# Fitting an antibody to a helix and loop of a UPF0223 protein

This site sets greasy side chains directly beside acidic ones, where a loop runs into a helix. A binder must cover the hydrophobic surface without stranding charged groups away from water. The target is a UPF0223 protein from Bacillota, and the binder is an antibody Fv, numbered sequentially along each chain. All structures and effects on binding here come from computation, not experiment.

Target: MYDYPLDPSWSIDEITTVIALYNAVEKAYEGGIARHEFMNAYRAFTAIVDSQAMQKQLDRAFEKASSYSIYKVFKEAQKGVEWIQL

Starting design: VH: DVQLQESGPGLVKPSQSLSLTCTVTGYSITSGNFWNWIRQFPGNELEWMGYILNEEIIQYNPSLKSRISITRDTSKNQFFLQLNPVTTEDTATYYCARNGIEKGNIDYWGQGTLVTVSA VL: DIKMTQSPSLMSASPGEKVTMTCSASSSISNVYWYQQKPRSSPKPWIYLTSNLASGVPARFSGSGSGTSYSLTISSMEAEDAATYYCQQTSSSTPTFGAGTKLEIK

Predicted complex (target, then binder):
Amino acid sequence: MYDYPLDPSWSIDEITTVIALYNAVEKAYEGGIARHEFMNAYRAFTAIVDSQAMQKQLDRAFEKASSYSIYKVFKEAQKGVEWIQL
Amino acid sequence: DVQLQESGPGLVKPSQSLSLTCTVTGYSITSGNFWNWIRQFPGNELEWMGYILNEEIIQYNPSLKSRISITRDTSKNQFFLQLNPVTTEDTATYYCARNGIEKGNIDYWGQGTLVTVSA
Amino acid sequence: DIKMTQSPSLMSASPGEKVTMTCSASSSISNVYWYQQKPRSSPKPWIYLTSNLASGVPARFSGSGSGTSYSLTISSMEAEDAATYYCQQTSSSTPTFGAGTKLEIK
């Protein structure tokens, strides 16, 4: 859990939900993740961060910290593949 | 094998500062969990006081935010509570506690330390 | 702040009776957490994410609910279940606890 971009104003539940998305993105790059598992985490994330501008800010900050892109994993999920691996 | 242990004075005078230390063994406090202070009043009511995740992410109960500070020393694997000033209404048993990231519950509690605020 | 109201504040049950206690939130929350506390002891994690039993919790315990209404149920009371049970929410930026339900054995 390395320098994850987090908002200090979030509740415990919100922070844990956002970290679950970050972990799902890491799985997609590091060994793969089921499409439905990633999409469940992604939907929960966008329900918390419902501004597209803020979603892009977090994606860029997360990519700077981890080298992984939330957006690229989401694009793979949109292709309809059942197993996402980058 | 994770243990949390509170330490500090058990008696504090009104208008002074309450300072407590939580010593954590068996787990590093730098590993993404929420490190809380929770107190229990003589009538058994529980109050969440605040947590530290890291130096950038600290939350306090709004009822306490003018009086509370939570900090940590990662080299000693400890985190701290300061409450200043105190009144007799701050008499309580003080717990340090860990929230796990995955399950979201408070999975480890210290044994608690009674702090009495009395003239 | 989201206020958590537990009911009843005190109840008794004979061995073998079904026990149900409730926890109400002043506004909608995602989940509730339950803790068991016995005299002179720290609270122990009991139920997490509304319905999941913490490690070591007997299967006679269950949790349920959604929105603003949650409950803890013991299918068959045992003497060791006598304790105070607290519910908690972490959906808002200020986690809050209920005042507790004290459960006694008859």
């Amino acid at each position: 859990m390395y320098d994850y971009p987090l908002d200090p104003s979030w509740s415990i539940d919100e922070i844990t939900t956002v970290i679950a998305l970050y972990n799902a993105v890491e799985k997609a790059y590091e060994g793969g993740i089921a499409r439905h598992e990633f999409m469940n985490a992604y939907r929960a994330f966008t329900a918390i961060v419902d501004s597209q501008a803020m979603q892009k800010q977090l994606d860029r900050a997360f990519e700077k910290a981890s080298s992984y892109s939330i957006y690229k994993v989401f694009k793979e999920a949109q292709k309809g593949v059942e197993w996402i691996q980058l | 094998d994770v243990q949390l242990q509170e330490s500090g004075p058990g008696l504090v005078k009104p208008s002074q500062s309450l300072s407590l230390t939580c010593t954590v063994t068996g787990y590093s406090i730098t590993s993404g969990n929420f490190w809380n202070w929770i107190r229990q009043f003589p009538g058994n009511e529980l109050e969440w006081m605040g947590y530290i995740l890291n130096e950038e992410i600290i939350q306090y109960n709004p009822s306490l935010k003018s009086r509370i500070s939570i900090t940590r020393d990662t080299s000693k694997n400890q985190f701290f509570l300061q409450l200043n000033p105190v009144t007799t209404e701050d008499t309580a048993t003080y717990y340090c506690a860990r929230n796990g990231i995955e399950k979201g519950n408070i999975d480890y509690w210290g044994q608690g330390t009674l702090v009495t605020v009395s003239a | 702040d989201i206020k958590m109201t537990q009911s009843p504040s005190l109840m008794s049950a004979s061995p073998g009776e079904k026990v149900t206690m409730t926890c109400s939130a002043s506004s909608s929350i995602s989940n509730v957490y339950w803790y068991q506390q016995k005299p002179r002891s720290s609270p122990k994690p009991w139920i997490y994410l509304t319905s999941n039993l913490a490690s070591g919790v007997p299967a006679r315990f269950s949790g349920s609910g959604s929105g603003t209404s949650y409950s803890l149920t013991i299918s068959s009371m045992e003497a060791e279940d006598a304790a105070t049970y607290y519910c908690q929410q972490t959906s808002s930026s200020t986690p809050t606890f209920g005042a507790g339900t004290k459960l006694e054995i008859k």

Initially, the heavy chain covers target Ile12, Ile15, Thr16 and Ile19 on the helix, plus Leu6 and Pro8 in the loop. The light chain hydrogen-bonds to target Ser11 and Asp13. Each round modifies the best design so far, called the parent.

## Around target Ile12 and Asp13

Round 1 swaps heavy-chain phenylalanine 34 to tyrosine, light-chain serine 30 to arginine and light-chain threonine 90 to tyrosine. Predicted affinity decreases sharply. In the parent, Phe34 (CDR-H1) rests on the target helix, Ser30 (CDR-L1) grazes target Asp13, and Thr90 (CDR-L3) hydrogen-bonds to that aspartate. The variant has no reliable pose, so crowding by the larger residues is only a guess.

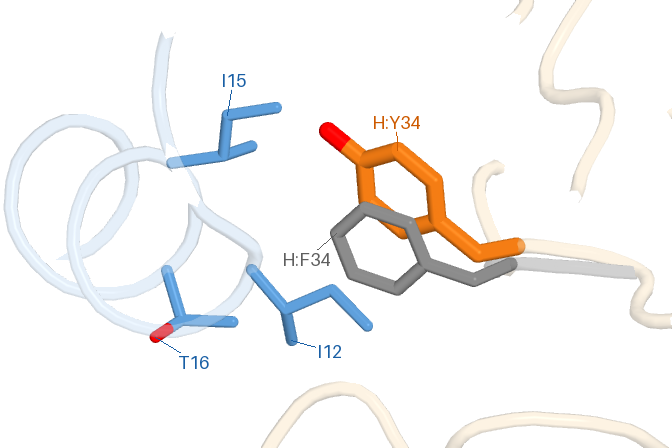
Heavy-chain phenylalanine 34 to tyrosine, laid onto the parent's pose, with the old side chain gray, the new one orange and target Ile12, Ile15 and Thr16 blue. These views use one predicted model apiece and draw its polar contacts as dashes; the discussion ignores those that don't recur across predictions.

Round 2 changes heavy-chain glycine 32 to proline, tyrosine 51 to glutamate and asparagine 99 to aspartate. It ranks far worse, with no dependable pose. The parent's Gly32 only brushes target Met1, but Tyr51 (CDR-H2) and, marginally, Asn99 (CDR-H3) meet target Ile12. Acids probably make poor neighbours for that hydrocarbon side chain.

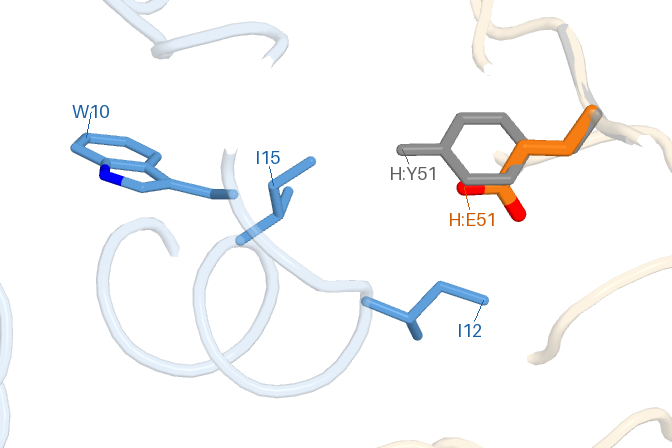
Heavy-chain tyrosine 51 to glutamate, overlaid on the parent's pose beside target Trp10, Ile12 and Ile15.

Round 3 pairs heavy-chain tyrosine 51 to histidine with light-chain serine 91 to arginine, and comes out far behind in the prediction. The parent's Ser91 (CDR-L3) hydrogen-bonds to target Ser11 and Asp13. Without a trustworthy pose, neither swap can be blamed individually.

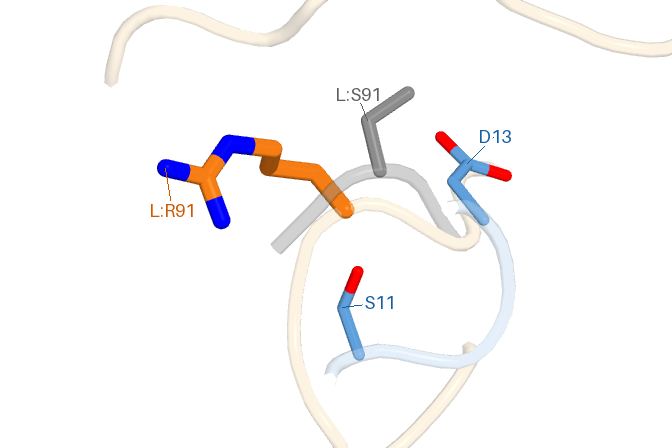
Light-chain serine 91 to arginine, near target Ser11 and Asp13.

Round 4 takes heavy-chain tyrosine 51 to methionine, heavy-chain isoleucine 57 to methionine and light-chain serine 91 to asparagine. A much weaker binder is expected. The parent's Ile57 (CDR-H2) lies against target Leu6 and Pro8. Methionine is greasy but flexible and may fit less firmly, though the pose is too uncertain to tell.

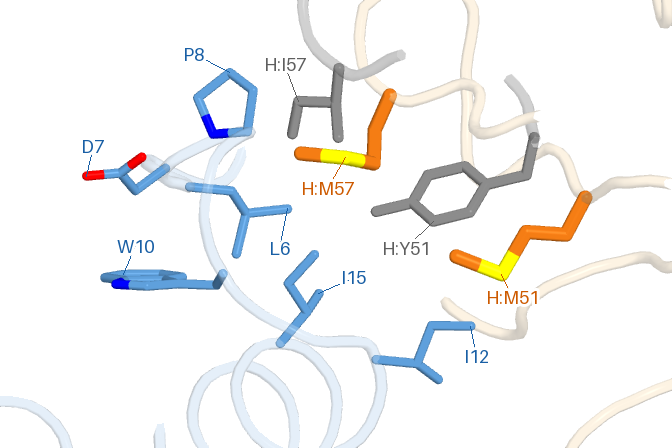
Heavy-chain tyrosine 51 and isoleucine 57 to methionine, with target Leu6, Pro8, Ile12 and Ile15.

Round 5 combines heavy-chain glycine 32 to glutamate, heavy-chain isoleucine 57 to asparagine and light-chain serine 91 to arginine. It is a far poorer predicted binder, lacking a credible pose. A polar amide plausibly cannot replace isoleucine against target Leu6 and Pro8.

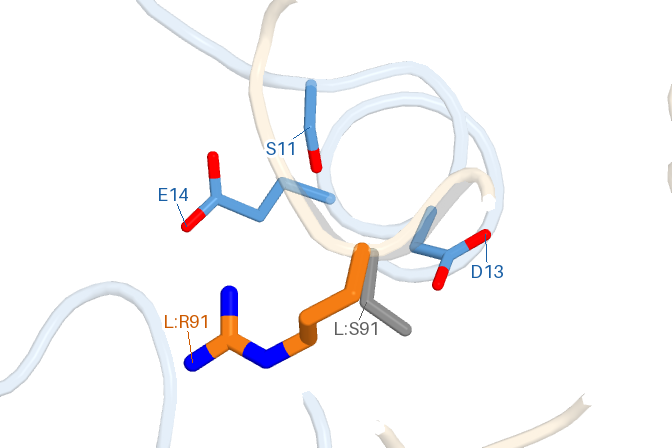
Light-chain serine 91 to arginine, beside target Ser11, Asp13 and Glu14.

Round 6 swaps heavy-chain tyrosine 51 to arginine and light-chain serine 92 to alanine. Predicted affinity decreases greatly, and no pose is convincing. The parent's Ser92 hardly reaches target Ser11, so the charge placed beside target Ile12 is the likelier cause.

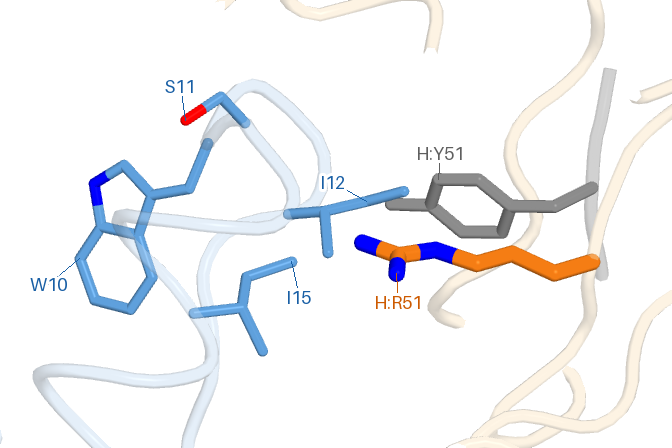
Heavy-chain tyrosine 51 to arginine, with target Trp10, Ser11, Ile12 and Ile15.

## The helix face and its neighbouring loop

Round 7 makes heavy-chain phenylalanine 34 to tyrosine and light-chain serine 91 to threonine. It ranks worse. Thr91 keeps serine's hydrogen bonds. Tyr34 still covers target Ile12 and Ile15, but trades packing on Thr16 for hydrogen bonds to that residue and the Ile12 backbone. Heavy-chain Ile101 also gains a backbone hydrogen bond to target Thr16. These bonds may not repay the cost of taking polar groups out of water.

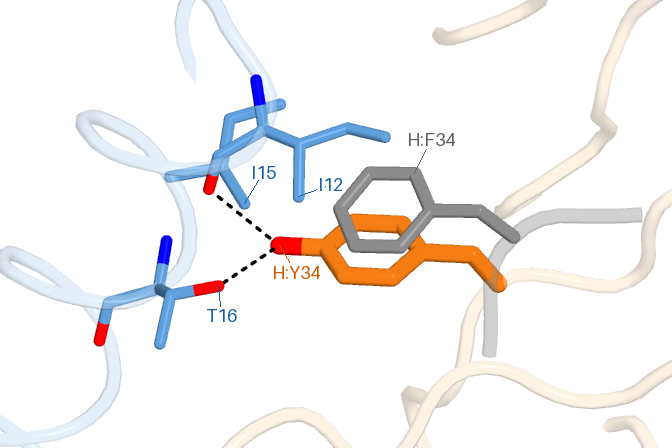
Heavy-chain phenylalanine 34 to tyrosine, against target Ile12, Ile15 and Thr16.

Round 8 changes heavy-chain phenylalanine 34 to leucine, heavy-chain asparagine 99 to aspartate and light-chain threonine 90 to isoleucine. The prediction puts it far behind, without a reliable pose. All three positions border target Ile12 in the parent, and Ile90 lacks the hydroxyl that threonine can offer target Asp13.

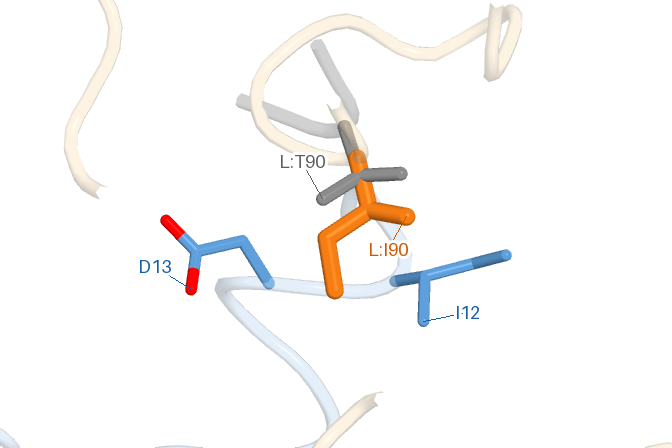
Light-chain threonine 90 to isoleucine, near target Ile12 and Asp13.

Round 9 brings heavy-chain glutamate 56 to alanine, heavy-chain isoleucine 57 to tyrosine and light-chain serine 93 to asparagine. It is a poorer predicted binder, and its pose is uncertain. The parent's Glu56 and Ser93 only skim the target loop, so suspicion falls on the bulky ring replacing Ile57. The starting design remains the parent.

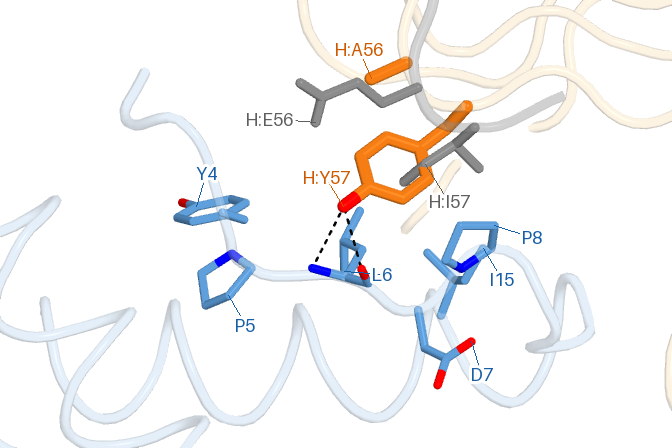
Heavy-chain isoleucine 57 to tyrosine and glutamate 56 to alanine, along target Tyr4, Leu6 and Pro8.

## The CDR3 loops and CDR-H2

Round 10 couples heavy-chain asparagine 99 to leucine with light-chain serine 91 to arginine. Predicted affinity increases. Leu99 sits against target Ile12, which asparagine merely grazed, matching hydrocarbon with hydrocarbon. Arg91 keeps the backbone hydrogen bonds to target Ser11 and Asp13, gives up serine's additional bond to Asp13, and reaches target Ile48. No salt bridge appears, so its length may matter more than its charge. Both swaps carry forward, and Arg91's showing in rounds 3 and 5 evidently depended on the residues accompanying it.

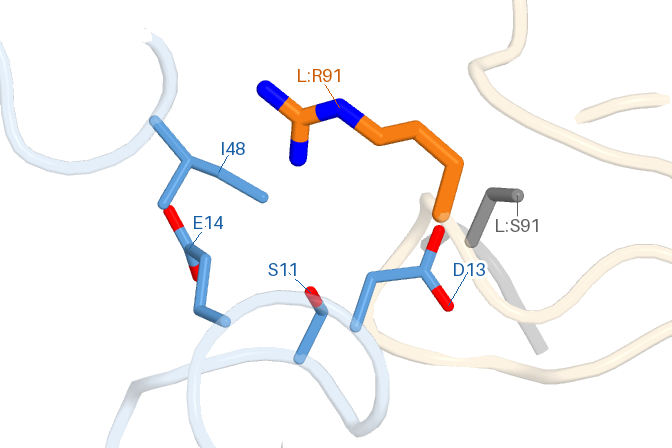
Light-chain serine 91 to arginine, with target Ser11, Asp13, Glu14 and Ile48.

Round 11 alters CDR-H2 with heavy-chain tyrosine 51 to histidine, leucine 53 to phenylalanine and glutamate 55 to lysine. It comes out ahead in the prediction. His51 keeps a ring on target Ile12, and Phe53 settles onto target Leu6, which leucine scarcely reached. Position 55 has no lasting contact either way. Heavy-chain Ile57 gains target Ile15, while Phe34 loses target Thr16. Better hydrophobic coverage may explain the gain, and all three swaps join the parent.

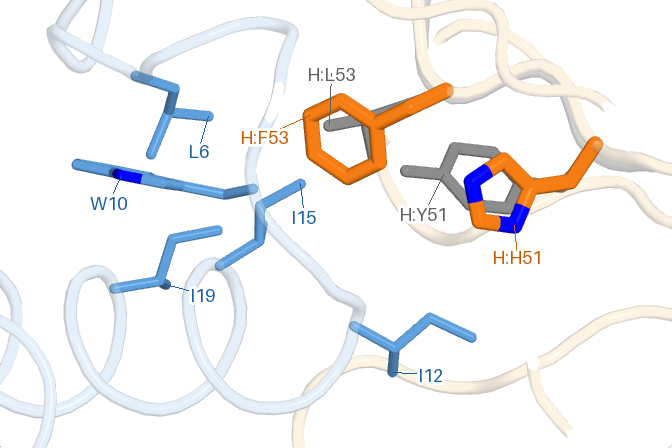
Heavy-chain tyrosine 51 to histidine and leucine 53 to phenylalanine, with target Leu6, Ile12 and Ile15.

## The light-chain side of the interface

Round 12 swaps heavy-chain isoleucine 57 to leucine, light-chain tyrosine 33 to arginine and light-chain threonine 90 to serine. It is expected to be a much weaker binder. Arg33 (CDR-L1) forms a salt bridge with target Asp13, which tyrosine only brushed, but Ser90 retains just its backbone bond to that residue. Leu57 loses target Ile15, heavy-chain Phe34 loses target Ile12, and light-chain Arg91 loses target Ile48. The ion pair apparently cannot offset these losses.

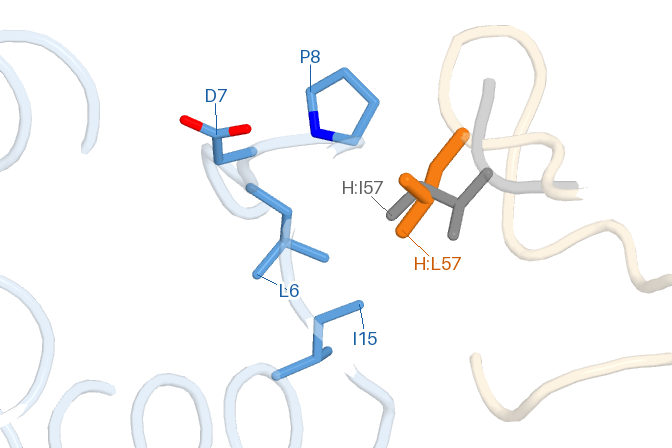
Heavy-chain isoleucine 57 to leucine, beside target Leu6, Pro8 and Ile15.

Round 13 changes light-chain serine 30 to tyrosine, threonine 90 to arginine and serine 92 to glutamine. It ranks far worse. Tyr30 gains target Asp13 and Glu14, Arg90 salt-bridges to Asp13, and Gln92 stays peripheral. However, Arg91 loses its backbone bond and packing with Asp13, and heavy-chain Ile57 leaves target Ile15. The new contacts seem to displace more useful ones.

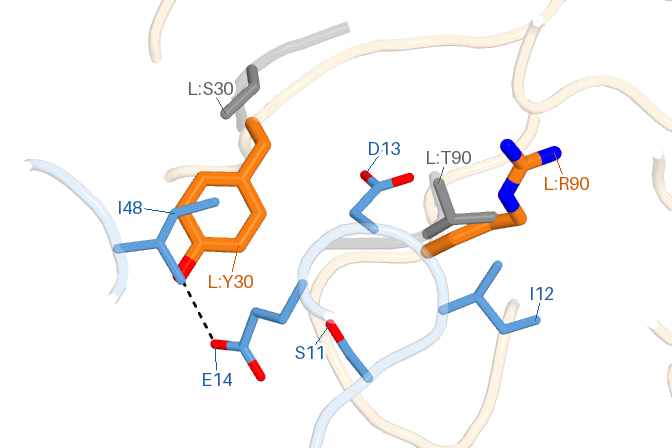
Light-chain threonine 90 to arginine and serine 30 to tyrosine, with target Ile12, Asp13 and Glu14.

Round 14 takes light-chain serine 30 to asparagine, arginine 91 to histidine and proline 95 to isoleucine. Predicted affinity decreases steeply. Asn30 makes no stable contact, while Ile95 leans on target Ile12 more than proline did. His91 preserves the backbone bonds but no longer packs against target Asp13 or Ile48. Shorter reach may contribute, as may losing proline's stiffening of CDR-L3.

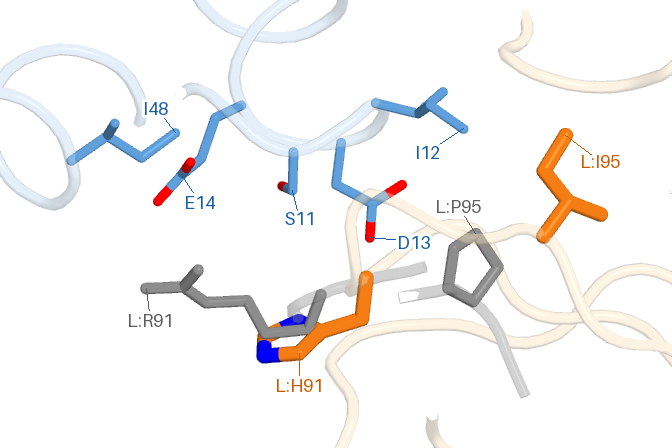
Light-chain arginine 91 to histidine and proline 95 to isoleucine, with target Ile12, Asp13 and Ile48.

Round 15 combines heavy-chain histidine 51 to methionine, heavy-chain isoleucine 101 to tryptophan and light-chain threonine 90 to glutamine. A far poorer predicted binder results. Met51 and Gln90 keep their predecessors' contacts, but Trp101 (CDR-H3) holds target Ile19 without Thr16. The pose shifts, perhaps to accommodate the added bulk. Heavy-chain Phe34 leaves target Ile12, and light-chain Arg91 loses its backbone bond to target Asp13.

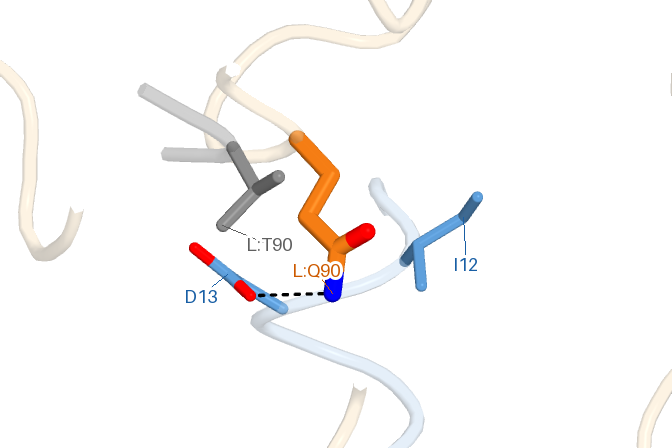
Light-chain threonine 90 to glutamine, against target Ile12 and Asp13.

## Along the target's N-terminal loop

Round 16 swaps heavy-chain glycine 32 to leucine, heavy-chain histidine 51 to tyrosine and light-chain serine 93 to threonine. A stronger binder is expected. Leu32 (CDR-H1) reaches target Tyr4, where glycine offered nothing, and Thr93 turns a glancing contact with target Ser11 into packing. The restored Tyr51 stays on target Ile12. Heavy-chain Phe34 regains target Thr16, although Ile57 loses target Ile15 and Gln59 loses a bond to the target's Trp10 backbone. Extra packing at the edges is a plausible cause, and the three swaps are kept together.

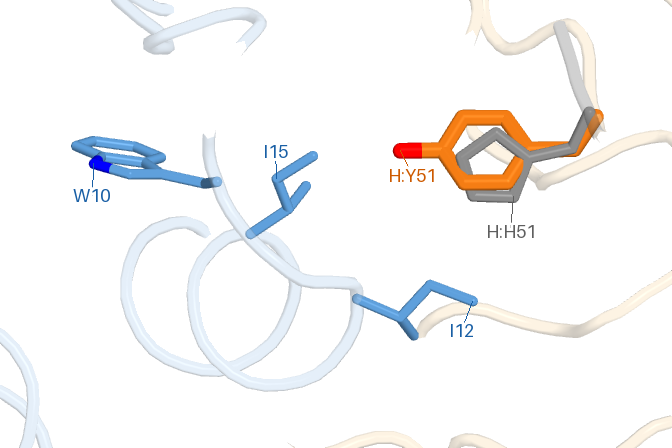
Heavy-chain histidine 51 to tyrosine, with target Trp10, Ile12 and Ile15.

Round 17 changes heavy-chain tyrosine 51 to phenylalanine, heavy-chain isoleucine 57 to phenylalanine and light-chain serine 92 to threonine. It comes out far behind in the prediction. Phe51 still meets target Ile12, Phe57 adds target Asp7 and Ile15 to isoleucine's contacts, and Thr92 remains marginal. Light-chain Arg91 stops packing against target Asp13 and Ile48, but the contacts do not clearly explain so large a drop.

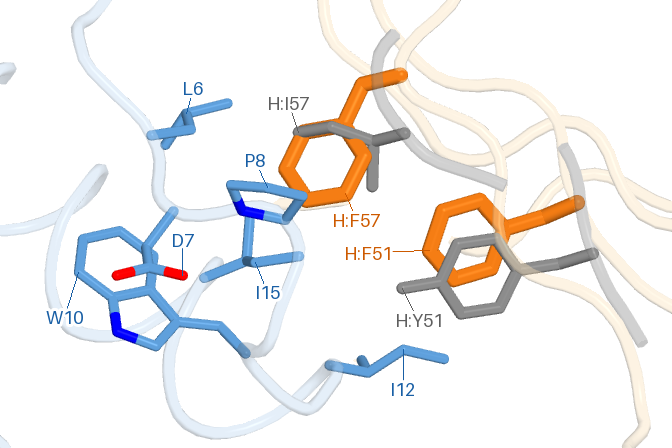
Heavy-chain isoleucine 57 and tyrosine 51 to phenylalanine, with target Leu6, Asp7, Pro8, Ile12 and Ile15.

## What this target wants

The round 16 design is the best overall, with a confidently modelled interface and far higher predicted affinity than the start. It carries heavy-chain Leu32, Phe53, Lys55 and Leu99, and light-chain Arg91 and Thr93.

Final design: VH: DVQLQESGPGLVKPSQSLSLTCTVTGYSITSLNFWNWIRQFPGNELEWMGYIFNKEIIQYNPSLKSRISITRDTSKNQFFLQLNPVTTEDTATYYCARLGIEKGNIDYWGQGTLVTVSA VL: DIKMTQSPSLMSASPGEKVTMTCSASSSISNVYWYQQKPRSSPKPWIYLTSNLASGVPARFSGSGSGTSYSLTISSMEAEDAATYYCQQTRSTTPTFGAGTKLEIK

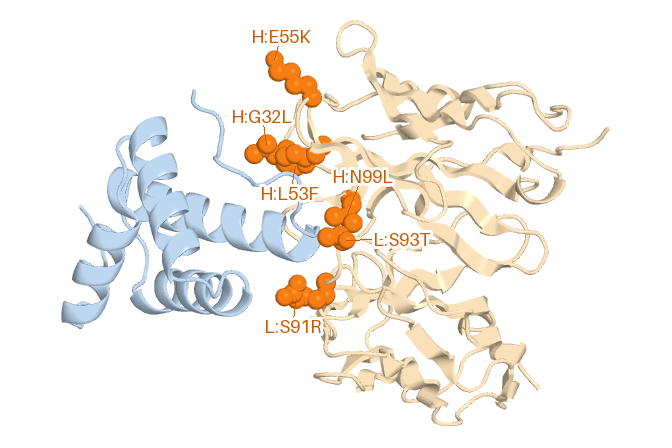
The final complex, with the target pale blue, the binder pale orange and side chains that differ from the start as orange spheres.

The predictions favor a hydrophobic cover for target Ile12, built from heavy-chain Phe34, Leu99 and a ring at 51, either tyrosine or histidine. Heavy-chain Ile101 extends it along the helix, while Leu32, Phe53 and Ile57 cover target Tyr4, Leu6 and Pro8. On the light chain, they favor small, hydroxyl-bearing Thr90 at target Asp13, Thr93 against target Ser11, and a long Arg91 that keeps its backbone bonds while reaching target Ile48.

They disfavor charges at heavy-chain 51 or 99, replacing heavy-chain Phe34, Ile57 or light-chain Thr90, and chasing salt bridges to target Asp13 at the expense of existing contacts. Because every round combines swaps, these preferences are inferences from groups of changes.